Biochemist: The target is bacterial 7,8-dihydroneopterin aldolase, an enzyme of folate synthesis. The site is a mostly helical surface bordered by loops, and the binder is a nanobody.

The target sequence: MDKVYVEGMRFYGYHGAFQEETKLGQRFYADVVMEIDTEQAGNTDDLDDTVNYAEVYEAAKEVLEGEPVKLVETLTARTASLILERFAIVDAVTVKVKKPDPPIPGHYDGVAVEIRRERGFEKK

The starting nanobody: EVQLVESGGGVVQPGRSLRLSCAASGFTFSRHFMHWVRQAPGKGLEWIGWIDFAGWAKYNPSLKSLVTISRDDSTNTLYLQMNSLRAEDTAIYYCARVDYSGRRAELGYWGKGTLVTVSS

Modelled complex:
Amino acid sequence: MDKVYVEGMRFYGYHGAFQEETKLGQRFYADVVMEIDTEQAGNTDDLDDTVNYAEVYEAAKEVLEGEPVKLVETLTARTASLILERFAIVDAVTVKVKKPDPPIPGHYDGVAVEIRRERGFEKK
Amino acid sequence: EVQLVESGGGVVQPGRSLRLSCAASGFTFSRHFMHWVRQAPGKGLEWIGWIDFAGWAKYNPSLKSLVTISRDDSTNTLYLQMNSLRAEDTAIYYCARVDYSGRRAELGYWGKGTLVTVSS
């Protein structure tokens, strides 16, 4: 199972549960990992057989610079949803959203949520 | 095979509300985004919105205040709630699903539609 990465996307947004976050905003980082079969693209050298990375960036931007939400989990889940909705070739997506400078005392590099979503869930 | 069957259409008076249903079969409904689209007489298709696995819906901005999309994964049923109906909402209403077998994410599975006529 092959993976395609769009990493280190940086956005500014007003998401959060605290008024400091919704008034002042902060940086948000996003990484996207897509599970696709790259064999066809590698054989054909055809852009239509892979994911357009600029479109992945725009899907992430739509969520992370869109209407404010309270939870990083929501940002992460909605980014995953948009990726799956827009790119039929993607079998599963893993999205990580990070607040590098949250308004939380302590000595760390930030806080992050990572979510994996896949198509074709089977209960049987 | 994928089957989508809309219901709940009919003649309604202006100002009333109506809920349409879409019964889905032949695929894992809970793992698919679902769409609503309508077509007024003599007009092109107008996308209404979609709903994801978790119930997050996005709407055509021009219709956002008039409609609500929901889903019930236990009954494999998609819903469209329409409020304060007007004559301009007269249309055939379709539920649809993306066909993931191609290179592009296109709406490739459609129901036959259900007609809503808003008339006094």
């Amino acid at each position: 199972m092959d993976k395609v990465y769009v990493e280190g996307m940086r956005f500014y947004g007003y998401h959060g549960a605290f008024q400091e976050e919704t008034k002042l905003g902060q940086r948000f980082y996003a990484d996207v990992v897509m599970e696709i079969d790259t064999e066809q693209a590698g054989n054909t050298d055809d852009l239509d057989d892979t994911v357009n990375y600029a479109e992945v960036y725009e899907a992430a931007k739509e969520v992370l610079e869109g209407e404010p939400v309270k939870l990083v989990e929501t940002l992460t889940a909605r980014t995953a949803s948009l990726i799956l909705e827009r790119f039929a070739i993607v079998d599963a997506v893993t999205v990580k959203v990070k607040k590098p400078d949250p308004p939380i005392p302590g000595h760390y590099d930030g806080v992050a949520v990572e979510i994996r979503r896949e198509r074709g869930f089977e209960k049987k | 095979e994928v089957q989508l069957v809309e219901s709940g259409g009919g003649v309604v008076q202006p100002g009333r509300s109506l809920r349409l249903s879409c019964a889905a079969s032949g695929f894992t409904f809970s793992r698919h985004f679902m769409h609503w689209v309508r077509q007024a007489p003599g007009k092109g298709l107008e996308w209404i919105g979609w709903i994801d696995f978790a119930g997050w819906a996005k709407y055509n901005p021009s219709l956002k205040s008039l409609v609500t999309i929901s889903r019930d994964d236990s009954t494999n049923t998609l819903y469209l709630q329409m409020n304060s109906l007007r004559a301009e909402d007269t249309a055939i209403y379709y539920c649809a699903r993306v066909d993931y077998s191609g290179r592009r994410a296109e709406l490739g599975y459609w129901g036959k539609g259900t007609l809503v006529t808003v008339s006094s």

How do they meet?

Structural biologist: Numbering each chain sequentially, without an antibody scheme, the binder's F33, W50, F53 and W56 cover the target helix bearing R78, S81, L82, L84 and E85, while CDR3 reaches nearby loops and an acidic patch. All structures and outcomes here are computed, with no experimental check.

Biochemist: With that design as the baseline, would D52N hurt how it sticks?

Structural biologist: Yes, it's predicted to hurt badly. D52 in CDR2 rests against target S81 and hydrogen-bonds to it. With asparagine, no reliable pose emerges. Asparagine can also hydrogen-bond, so that contact alone doesn't explain the loss.

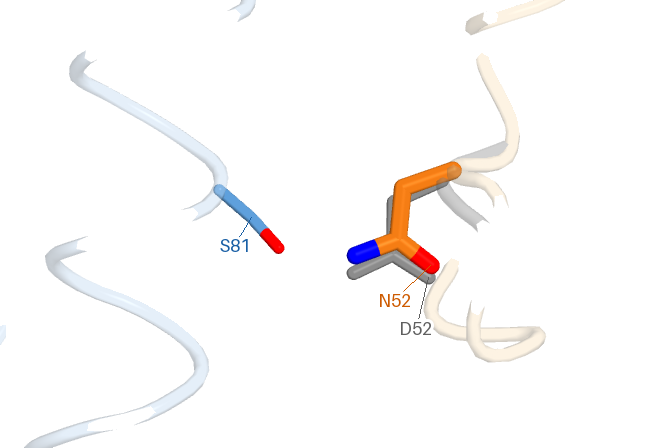
D52N laid onto the baseline pose, with the old side chain gray, the new one orange and target S81 blue. Each close-up shows one of several predicted models, with close polar atoms joined by dashes; the text goes by what most predictions agree on, which may be fewer bonds.

Biochemist: If F33L is made, does binding suffer?

Structural biologist: Yes, predicted binding suffers greatly. F33 in CDR1 lies against target S81 and E85, and the leucine design cannot be placed with confidence. Leucine is hydrophobic too, but may lack the flat surface to cover this stretch of helix.

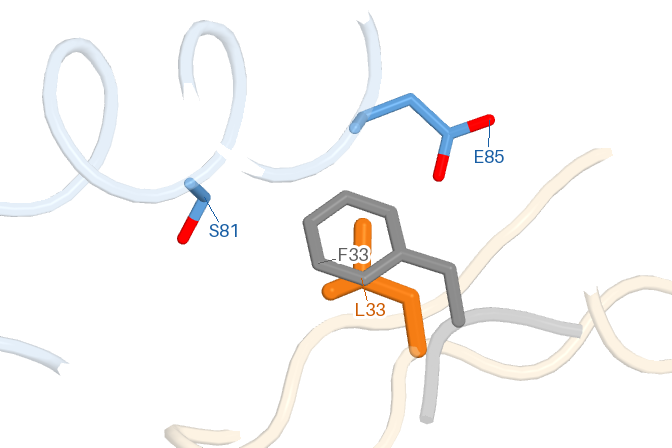
F33L beside target S81 and E85.

Biochemist: Does Y100D disrupt the association?

Structural biologist: Yes, the modelled association weakens. Y100 in CDR3 touches target A88 and R119, hydrogen-bonding to the latter. Aspartate leaves the pose uncertain, suggesting that a charge fits poorly here despite the nearby arginine.

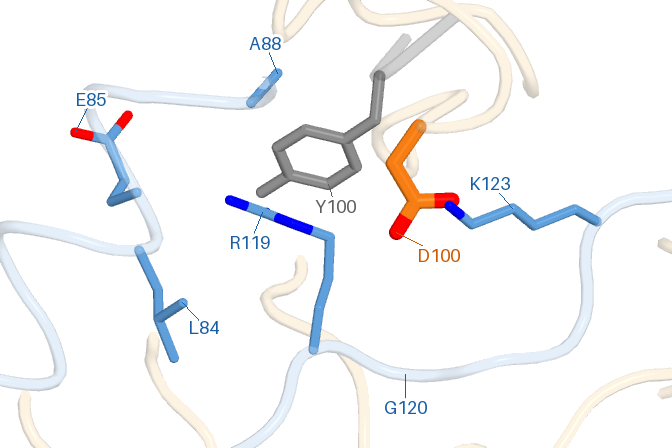
Y100D with target residues including E85, A88 and R119.

Biochemist: Would W56M hurt the binder's hold?

Structural biologist: Yes, it should hurt a great deal. W56 in CDR2 spans target R78, S81 and L82. With methionine there is no convincing arrangement, perhaps because a thin, flexible chain cannot replace a broad ring.

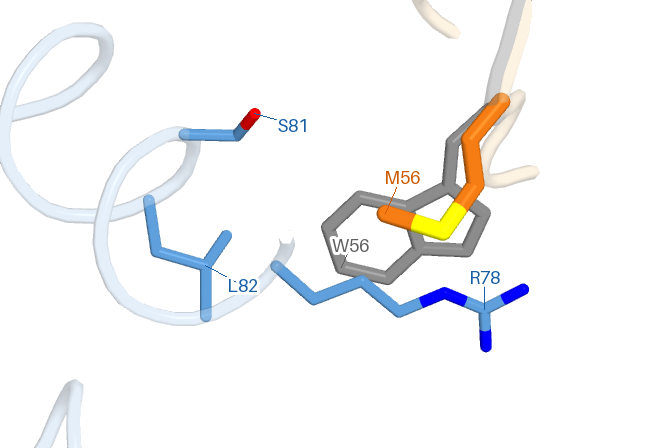
W56M laid onto the baseline pose, near target R78, S81 and L82.

Biochemist: With W56I, would binding suffer?

Structural biologist: Yes, it's expected to suffer severely. Tryptophan's packing along the helix again gives way to an unresolved pose. Isoleucine is short and branched, so hydrophobicity without reach seems insufficient.

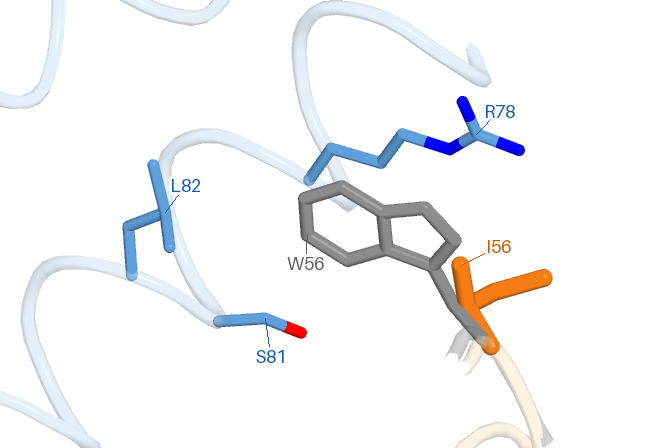
W56I overlaid on the baseline pose, with target R78, S81 and L82.

Biochemist: Does W50S disrupt the complex?

Structural biologist: Yes, the prediction is far worse. W50 in CDR2 leans on target L82 and E85, whereas the serine design finds no dependable position. A small polar side chain probably leaves a gap.

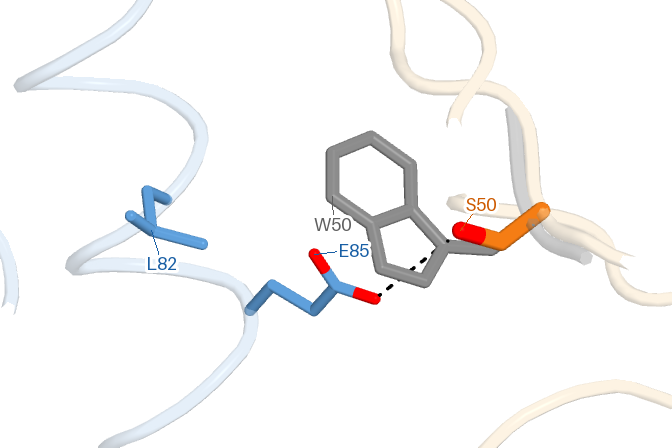
W50S next to target L82 and E85.

Biochemist: Would G55D and Y100T together hurt binding?

Structural biologist: No, they should help, actually, and this design becomes the baseline. In CDR2, G55 has no steady partner, while D55 grazes target R78. T100 keeps tyrosine's packing against target A88 and R119, without the hydrogen bond.

Elsewhere, binder F33 gains target L82, W56 gains target V63, F53 moves from target L84 to S81, and D52 lets go of that serine. Neither replacement can take the credit alone.

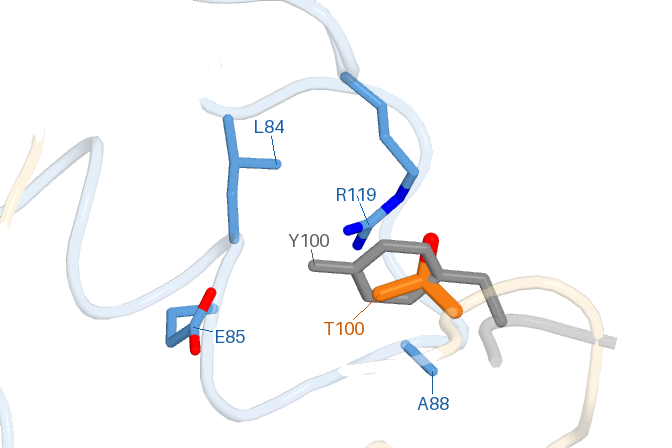
Y100T among target L84, E85, A88 and R119.

Biochemist: If R31Y and D55S are made on that baseline, does binding suffer?

Structural biologist: Yes, predicted binding suffers. Position 31 in CDR1 touches target F121 either way, but S55 loses the light contact with target R78, and T100 slips off target A88. Removing an acid near arginine may matter, though the two effects aren't separated.

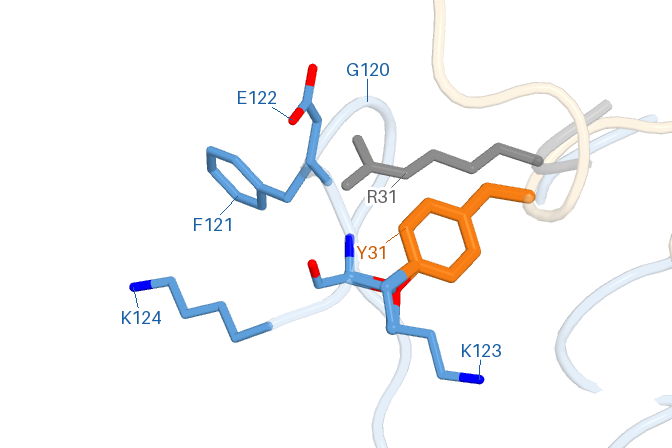
R31Y beside the target stretch from G120 to K124.

Biochemist: Does F53D disrupt the association?

Structural biologist: Yes, on this baseline it's predicted to be severely disrupted. F53 in CDR2 sits against target S81, and with aspartate the placement becomes unreliable. With binder D52 no longer touching that serine, the loop may depend on this ring to cover it.

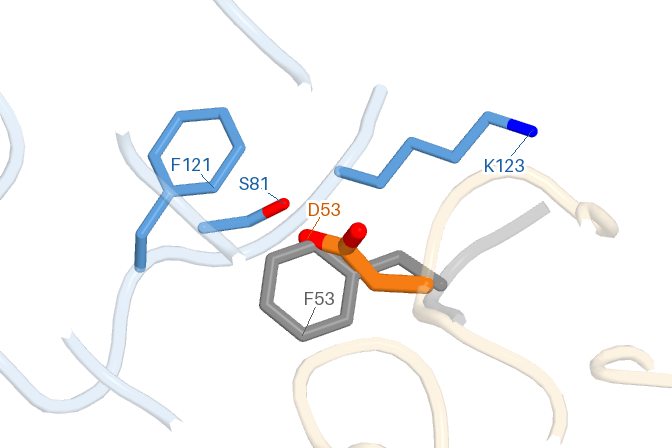
F53D laid onto the baseline pose, with target S81, F121 and K123.

Biochemist: Would R31Y with F33Y hurt how it sticks?

Structural biologist: Yes, it's predicted to hurt badly. R31 contacts target F121, and F33 nestles against target S81, L82 and E85. The paired tyrosines give no trustworthy pose. An added hydroxyl at 33 may be hard to bury, but that replacement isn't isolated.

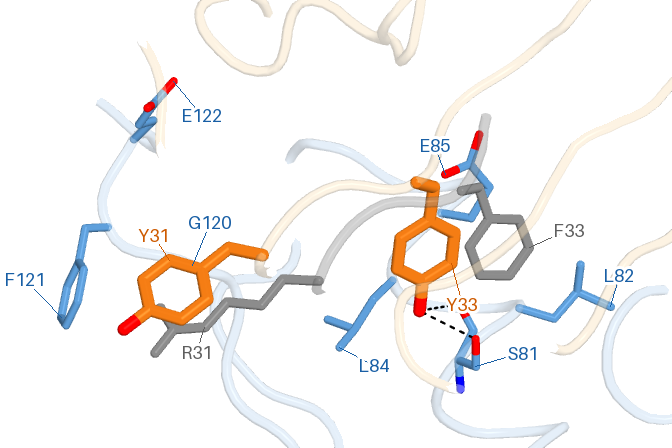
R31Y and F33Y with target residues including S81, L82, E85 and F121.

Biochemist: If W56Y is made, does binding suffer?

Structural biologist: Yes, computed binding falls sharply. W56 now bridges target V63, R78 and L82, while tyrosine leaves the complex ill-defined. Taken with methionine and isoleucine, this suggests that tryptophan's particular size and shape matter.

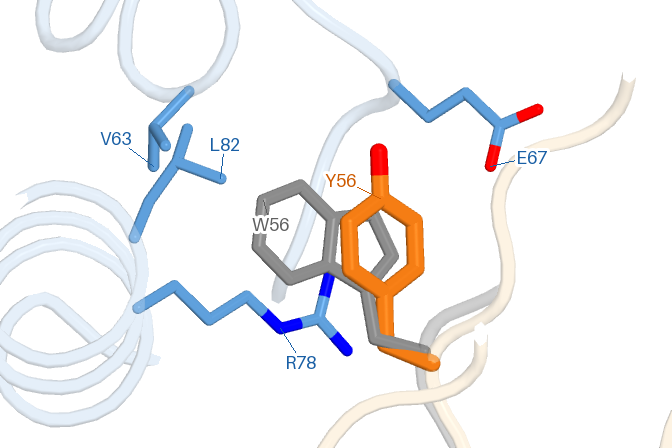
W56Y overlaid on the baseline pose, near target V63, E67, R78 and L82.

Biochemist: Does F33L disrupt association on the current baseline?

Structural biologist: Yes, the predicted loss is again large. Phenylalanine covers target S81, L82 and E85, and leucine yields no credible pose. The apparent need for a ring holds in both backgrounds.

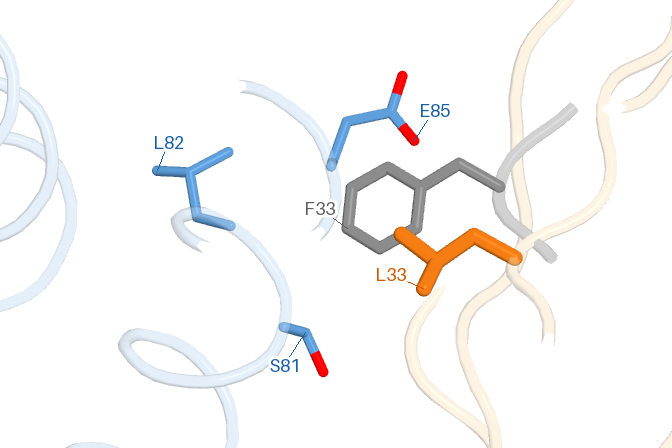
F33L facing target S81, L82 and E85.

Biochemist: Would K58N hurt binding?

Structural biologist: Yes, it should hurt a lot. K58 in CDR2 forms a salt bridge with target E62. Asparagine is shorter and neutral, and the binder's position becomes uncertain, plausibly because that charge pair helps orient it.

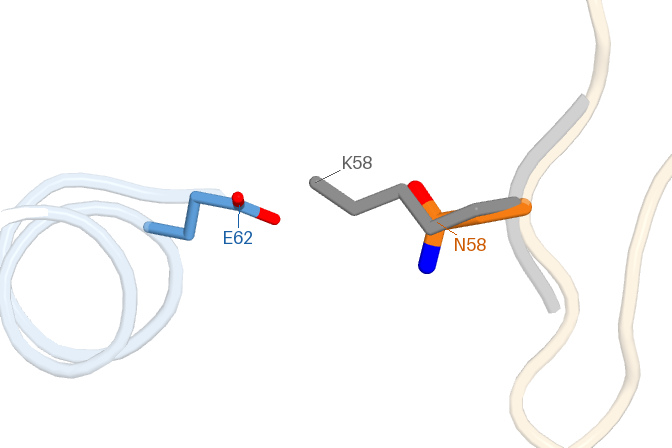
K58N laid onto the baseline pose, opposite target E62.

Biochemist: With W50Y, would binding suffer?

Structural biologist: Yes, it's expected to suffer greatly. W50 rests on target L82 in this baseline, and with tyrosine the binder has no well-defined placement. As serine also fares badly, the position seems to need the reach of tryptophan's double ring.

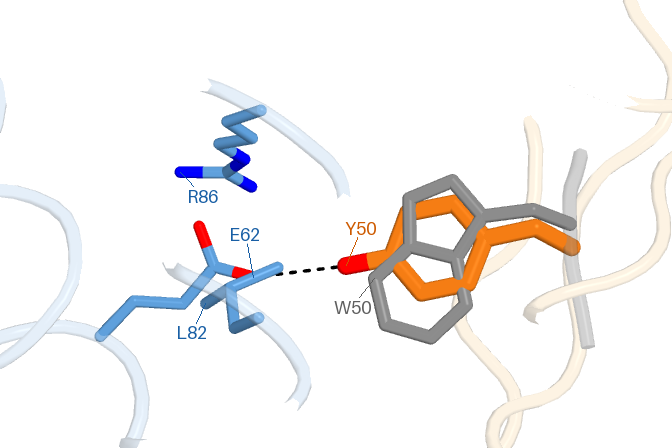
W50Y near target E62, L82 and R86.

Biochemist: Does D52F disrupt the association?

Structural biologist: No, the predicted association strengthens, and F52 joins the baseline. D52 has no steady contact by now, whereas phenylalanine settles against target S81. Binder H32 gains a hydrogen bond to target E122, while W50 leaves target L82 and F53 leaves target S81. The new ring seems to take over its neighbour's job.

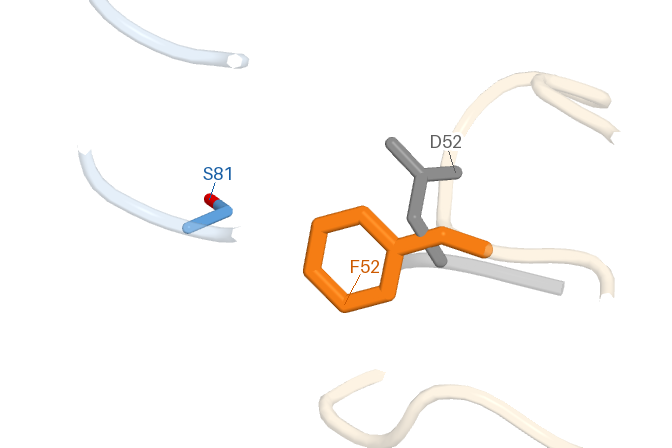
D52F beside target S81.

Biochemist: Would T100K hurt how the binder sticks?

Structural biologist: Yes, it's predicted to hurt. Lysine trades threonine's packing against target A88 and R119 for contact and a salt bridge with target E85, but brings its positive charge close to R119. Binder D55 gains a salt bridge to target R78, while binder R97 loses one to target E122. The repulsion and lost contacts may outweigh the new pairs.

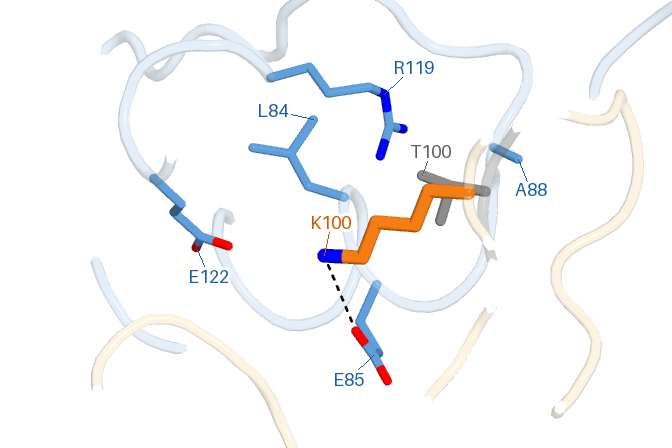
T100K among target L84, E85, A88, R119 and E122.

Biochemist: If F53D is made on this baseline, does binding suffer?

Structural biologist: No, predicted binding actually improves, and the replacement is kept. F53 now has no steady partner, and D53 just brushes target R78. Binder D55 gains a backbone hydrogen bond with that arginine, while W56 loses target L82. Presumably F52 covering the serine frees position 53 to put an acid near a positive charge.

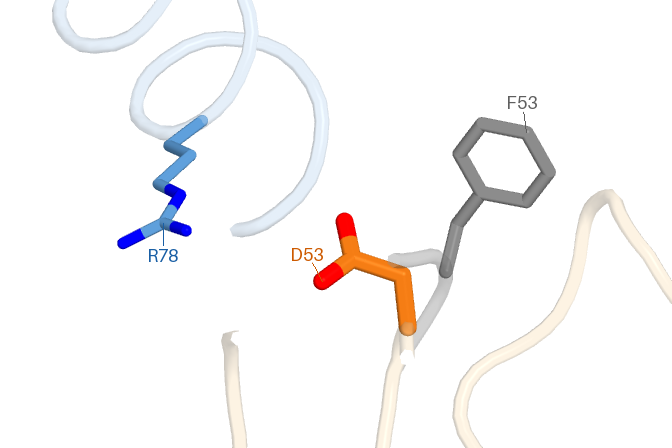
F53D near target R78.

Biochemist: Which design comes out best overall?

Structural biologist: The one carrying D52F, F53D, G55D and Y100T. It is predicted to bind far better than the start, with a confidently modelled interface.

Its sequence: EVQLVESGGGVVQPGRSLRLSCAASGFTFSRHFMHWVRQAPGKGLEWIGWIFDADWAKYNPSLKSLVTISRDDSTNTLYLQMNSLRAEDTAIYYCARVDTSGRRAELGYWGKGTLVTVSS

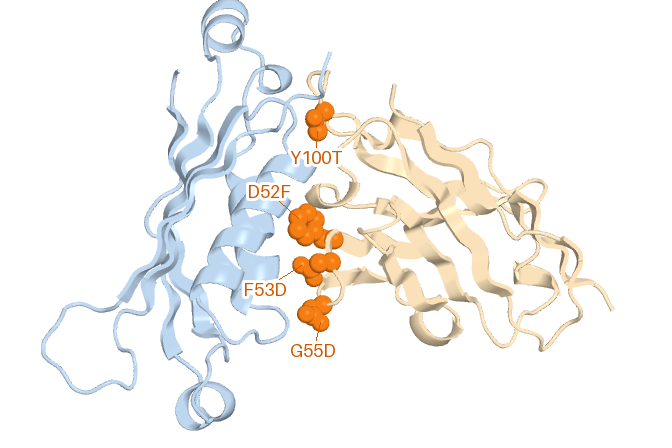
The whole final complex, with the target pale blue, the binder pale orange and the side chains that differ from the start as orange spheres.

Biochemist: So what does this target want from a binder?

Structural biologist: The predictions favor aromatic cover along the target helix: binder F33 over S81, L82 and E85, binder F52 against S81, and binder W56 against R78. They also favor acids at binder positions 53 and 55 near target R78, though 53 accepts aspartate only with F52 present, and D55 is never assessed alone. At 100, uncharged threonine suits target A88 and R119, hydrogen-bonding to the latter in the best design.

Around that core, binder H35 hydrogen-bonds to target E85, binder R97 and R103 pair with target E122 and D49, and binder V98 and A105 rest against target E85 and R86. None of those binder positions is varied.

The predictions disfavor aspartate or lysine at 100, asparagine at 52, leucine at 33 and smaller substitutes for W56. They also argue for keeping W50 and K58: neither is among the best design's steady contacts, but replacing them in earlier baselines is very costly.